# A nanobody against a Caudoviricetes glutaredoxin domain-containing protein

The target was a glutaredoxin domain-containing protein from Caudoviricetes.

Target sequence: MSYLVYGKENCKFCTAAKNLLDAKGKKYTYKQIGVDTTKEELLEFCQEFGVIPRTVPQIFCDSFGEMDYIGGFEELEKAIKFDI

Starting nanobody, numbered sequentially along the chain: EVQLVESGGGLVEAGGSLRLSCVASGLTSSIEIMAWFRQVPGQEREFVSHIFWNGGSTYYADSVKGRFTISRDNAKNAMYLQMNELKPDDTAVYYCAARVRRSGGRISRRDYDFWGQGTQVTVSS

Every structure and every effect on binding described here came from computation, not from experiment.

## Tyr59 and the CDR3 loop

The first mutant, with tryptophan in place of the nanobody's Tyr59 and histidine in place of its Arg109, was predicted to destabilize the complex greatly. In the parent, Tyr59 of CDR2 lay against Gln47 of a target helix, while Arg109 of CDR3 formed a salt bridge with target Glu48 and rested on Phe49. Histidine is shorter and usually uncharged, a poor stand-in for arginine, but the mutant had no reliable pose and either substitution could have been responsible.

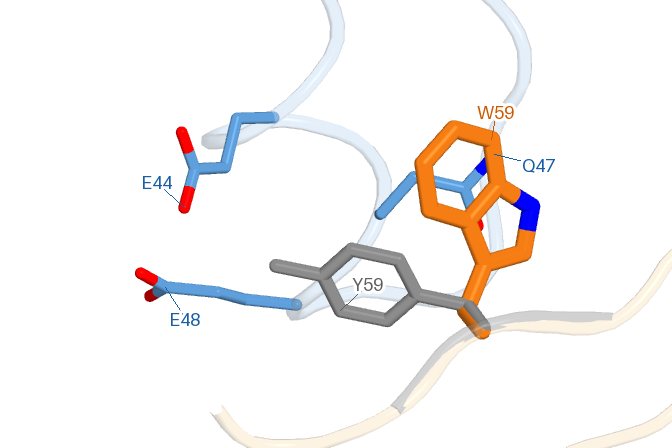
Tryptophan in place of Tyr59, laid onto the parent's pose near Glu44, Gln47 and Glu48, with the old side chain gray, the new one orange and target residues blue. The close-ups each come from a single predicted structure, whose polar contacts are dashed; the text goes by what most predictions agree on, which may be fewer bonds.

Asparagine in place of Ile107, with methionine in place of Ser108, was also predicted to be strongly destabilizing. Ile107 had packed against Tyr69 of a target strand and joined it through a backbone hydrogen bond, whereas Ser108 only grazed the target. Polar asparagine may have spoiled that nonpolar contact, although no dependable pose emerged to show it.

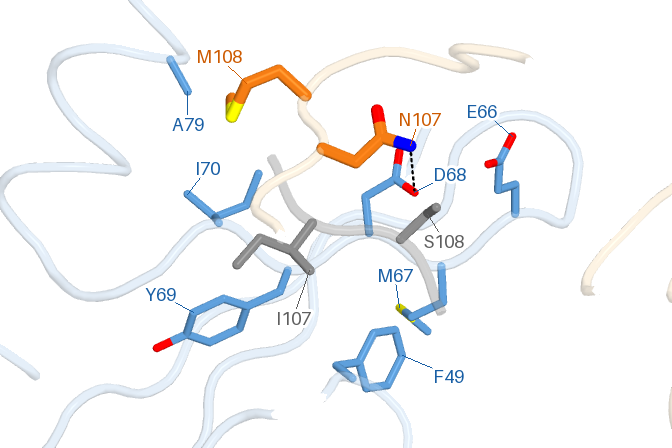
Asparagine in place of Ile107 and methionine in place of Ser108, with target residues including Phe49, Asp68 and Tyr69.

A large predicted destabilization followed from phenylalanine in place of Tyr59 and aspartate in place of Ser108. Phenylalanine kept the ring that had met target Gln47 but lacked the hydroxyl. Aspartate put a negative charge where serine had brushed target Asp68, making repulsion a plausible cause. The mutant could not be placed with confidence.

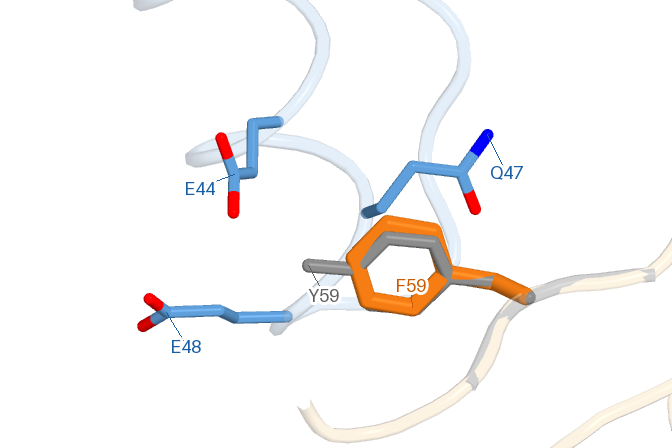
Phenylalanine in place of Tyr59, laid onto the parent's pose beside target Glu44, Gln47 and Glu48.

Lysine in place of both Tyr59 and Arg109 was predicted to destabilize the complex severely, and left the binding pose uncertain. Position 109 kept its charge but lost the flat guanidinium group that had paired with target Glu48, while position 59 lost its ring beside target Gln47. The two effects could not be separated.

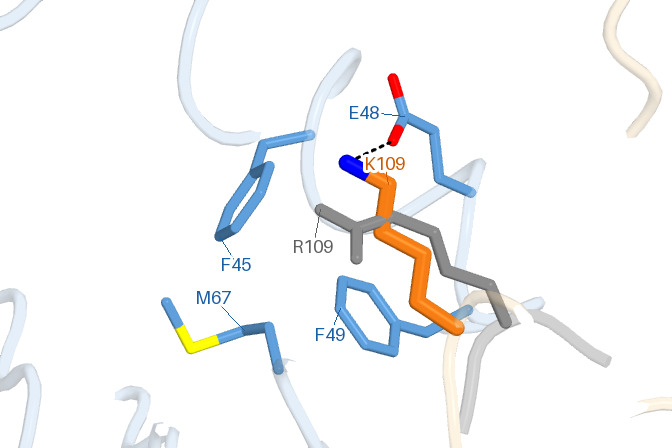
Lysine in place of Arg109, with target Phe45, Glu48, Phe49 and Met67.

Leucine in place of Arg106 was enough by itself for a large predicted destabilization. The arginine had lain across Asp68 and Ile70 of the target strand. Removing a positive charge near an aspartate may have mattered, as may leucine's shape, but without a trustworthy pose the contacts did not settle the cause.

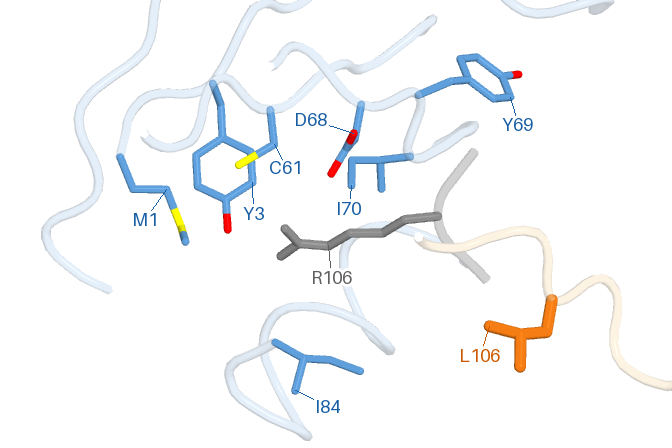
Leucine in place of Arg106, laid onto the parent's pose near target Asp68, Tyr69 and Ile70.

## The target surface from Gln47 to Ile52

Proline in place of Phe52, in CDR2, was predicted to destabilize the complex greatly. The phenyl ring had covered Gly50 and Ile52 of a target loop, where glycine's lack of a side chain allows a close approach. Proline offers less surface and constrains the backbone, and either property could explain why no convincing pose was found.

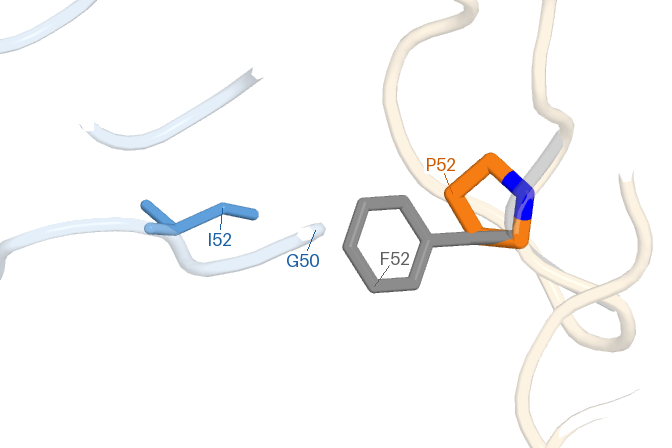
Proline in place of Phe52, laid onto the parent's pose next to target Gly50 and Ile52.

With threonine in place of His50 and tyrosine in place of Arg106, the predicted complex was far less stable and its geometry unresolved. His50 had both packed against target Gln47 and hydrogen-bonded to it, and threonine was probably too short to do the same. Tyrosine, however, also removed the charge beside target Asp68, so the cause remained open.

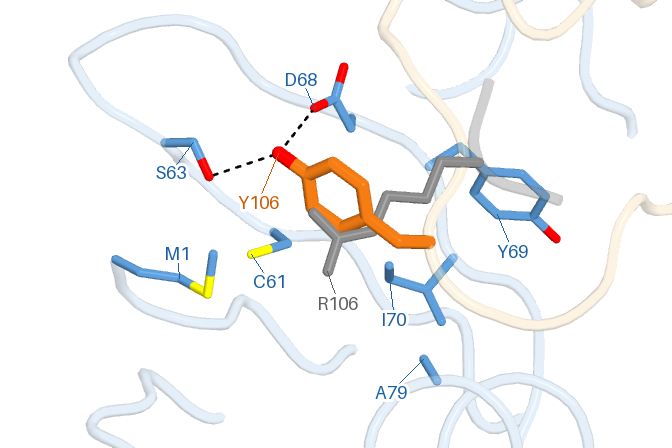
Tyrosine in place of Arg106, with target residues including Asp68, Tyr69 and Ile70.

Valine in place of Tyr59, combined with lysine in place of Arg99, was predicted to destabilize the complex sharply. Arg99 of CDR3 had hydrogen-bonded to the backbone of target Phe49 and Gly50, a task suited to the spread-out donors of a guanidinium group. Lysine has a single amine, and valine offered target Gln47 less surface than tyrosine had. No reliable pose was available to distinguish these losses.

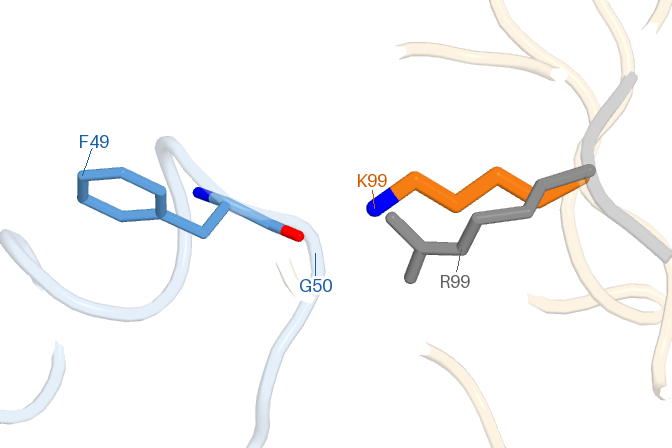
Lysine in place of Arg99, laid onto the parent's pose by target Phe49 and Gly50.

## CDR3 along the target's strand and loop

Isoleucine in place of Arg106, together with lysine in place of Ser108, was predicted to stabilize the complex greatly, and this mutant became the parent. Ile106 kept the packing against target Asp68 and Ile70, while Lys108 formed a salt bridge with Asp68, which serine had only skimmed. Elsewhere, Tyr59 gained a hydrogen bond to target Glu44, Ile107 reached target Phe49, and Arg110 bonded to the backbone of target Gln47. The earlier results with leucine at 106 and aspartate at 108 fitted the idea that Asp68 favors a positive neighbor, though neither new substitution was tested alone.

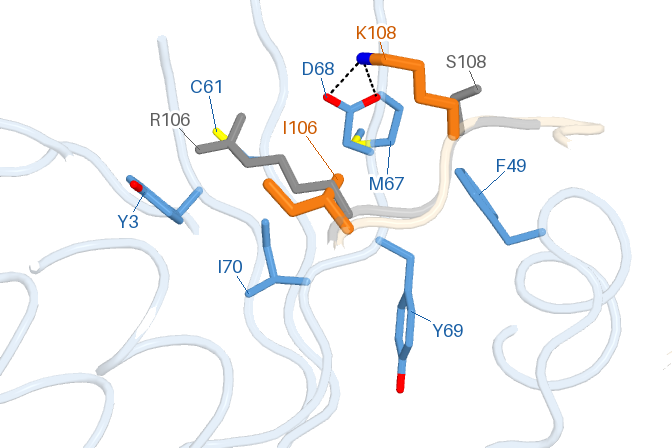
Isoleucine in place of Arg106 and lysine in place of Ser108, with target residues including Met67, Asp68, Tyr69 and Ile70.

On this new parent, glutamate in place of Arg99 and threonine in place of Gly105 were predicted to be highly destabilizing, with no credible pose. Glutamate could not donate the hydrogen bonds that arginine had made to the backbone of target Phe49 and Gly50. Gly105 had made little contact with target Tyr69 and Ile70, but threonine might have restricted the loop's shape.

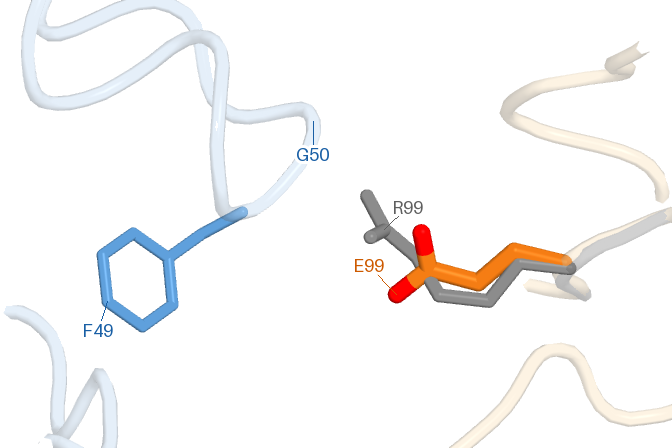
Glutamate in place of Arg99, laid onto the parent's pose by target Phe49 and Gly50.

## The target's helix and neighboring residues

Tyrosine in place of Ser57, in CDR2, was predicted to stabilize the complex, a clear gain that was carried into the next parent. Serine had scarcely reached target Ile52, whereas the ring packed against target Leu43, Gln47 and Ile52. It probably helped by covering a largely nonpolar patch between helix and loop.

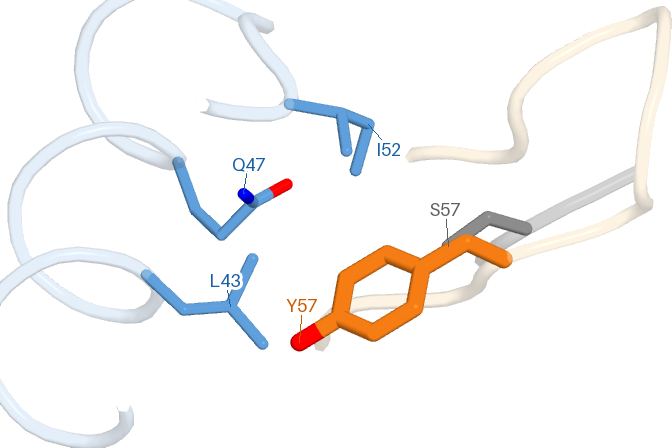
Tyrosine in place of Ser57, with target Leu43, Gln47 and Ile52.

A mutant with asparagine in place of Arg109 was predicted to destabilize the complex greatly. Asparagine still touched target Phe49 and hydrogen-bonded to target Glu48, but the salt bridge and the packing against Glu48 were gone. A short, neutral amide apparently could not replace a long, charged side chain here.

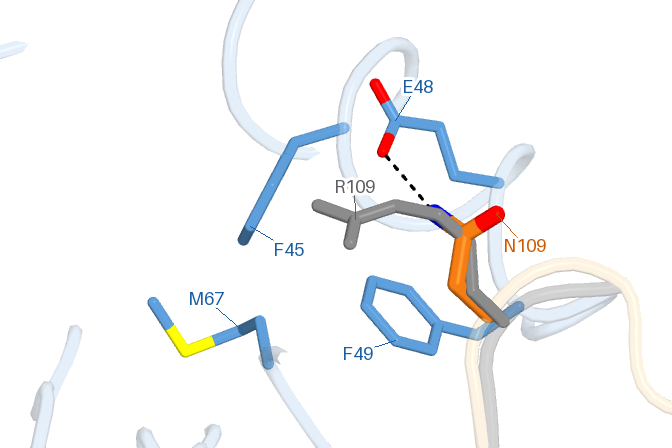
Asparagine in place of Arg109, with target Phe45, Glu48, Phe49 and Met67.

Leucine in place of Ile33, in CDR1, and valine in place of Tyr59 brought a large predicted destabilization. Leucine made only marginal contact with target Gly50, against which isoleucine had packed. Valine retained target Gln47 but lost Glu44. The hydrogen bond from His50 to target Gln47 also disappeared, as did the packing of Tyr57 on that residue, suggesting that these contacts depended on their neighbors.

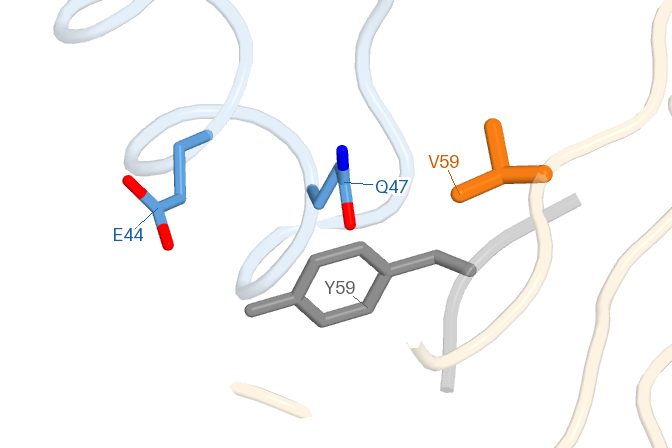
Valine in place of Tyr59, with target Glu44 and Gln47.

Valine in place of Ile107 was predicted to destabilize the complex, plainly though less severely. It preserved the packing against target Phe49 and Tyr69 and the backbone hydrogen bond to Tyr69, so the contacts did not explain the result. With one carbon fewer, valine may have filled the space less completely.

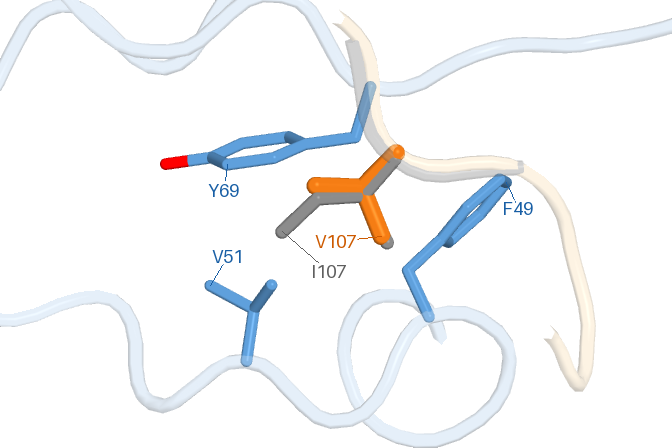
Valine in place of Ile107, with target Phe49, Val51 and Tyr69.

Glutamate in place of Tyr57 and methionine in place of Tyr59 were together predicted to destabilize the complex greatly. Glu57 kept target Ile52 and gained a salt bridge with target Arg54, but gave up Leu43 and Gln47. Met59 touched target Gln47 without reaching Glu44, and His50 again lost its hydrogen bond. The new ion pair seemingly could not make up for the missing rings.

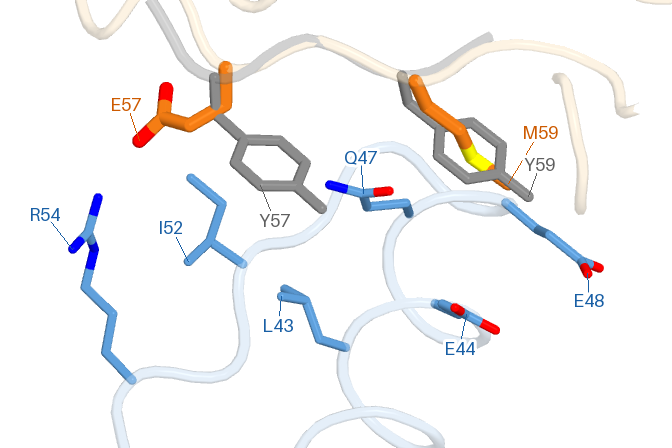
Glutamate in place of Tyr57 and methionine in place of Tyr59, with target Leu43, Glu44, Gln47, Ile52 and Arg54.

Tryptophan in place of Phe52, paired with histidine in place of Arg109, was predicted to be strongly destabilizing and gave no dependable pose. Phe52 had fitted against target Gly50, Val51 and Ile52, where a larger ring may have been crowded. Histidine probably also forfeited the salt bridge to target Glu48, so tryptophan's own effect was unknown.

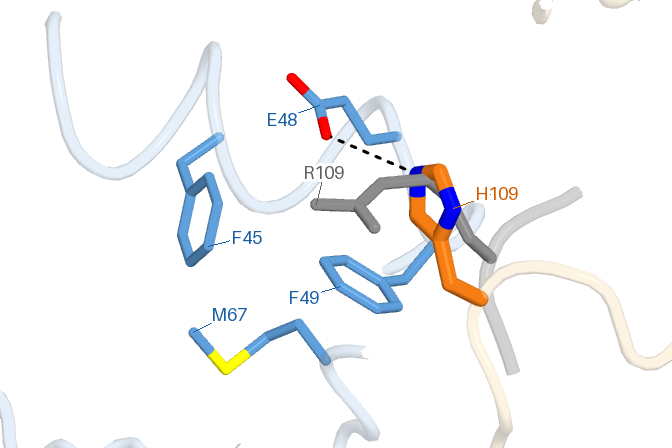
Histidine in place of Arg109, with target Phe45, Glu48, Phe49 and Met67.

## The interface as a whole

The best design carried Tyr57, Ile106 and Lys108. Its interface was modelled with confidence, and its complex was predicted to be far more stable than the starting one.

Final sequence: EVQLVESGGGLVEAGGSLRLSCVASGLTSSIEIMAWFRQVPGQEREFVSHIFWNGGYTYYADSVKGRFTISRDNAKNAMYLQMNELKPDDTAVYYCAARVRRSGGIIKRRDYDFWGQGTQVTVSS

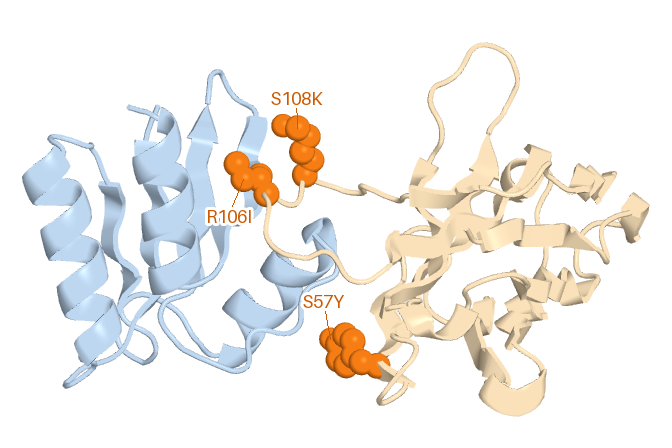
The final complex, with the target pale blue, the nanobody pale orange and the side chains that differ from the start as orange spheres.

The predictions favored a binder that covered the target's helix and loop with rings: Tyr57 over Leu43, Gln47 and Ile52, and Phe52 over Gly50 to Ile52. His50 and Tyr59 beside target Gln47, and Ile33 at target Gly50, were best retained, although they were changed only in combinations.

In CDR3, the predictions favored positive side chains facing the target's acids, with Arg109 at Glu48 and Lys108, accompanied by Ile106, at Asp68. Arg99 and Arg110 supplied hydrogen bonds to the target backbone, and position 107 preferred isoleucine to valine against target Phe49 and Tyr69. The changes to avoid, by the same predictions, were those that shortened these packing side chains, removed the rings, or left target Glu48 or Asp68 without a positive neighbor.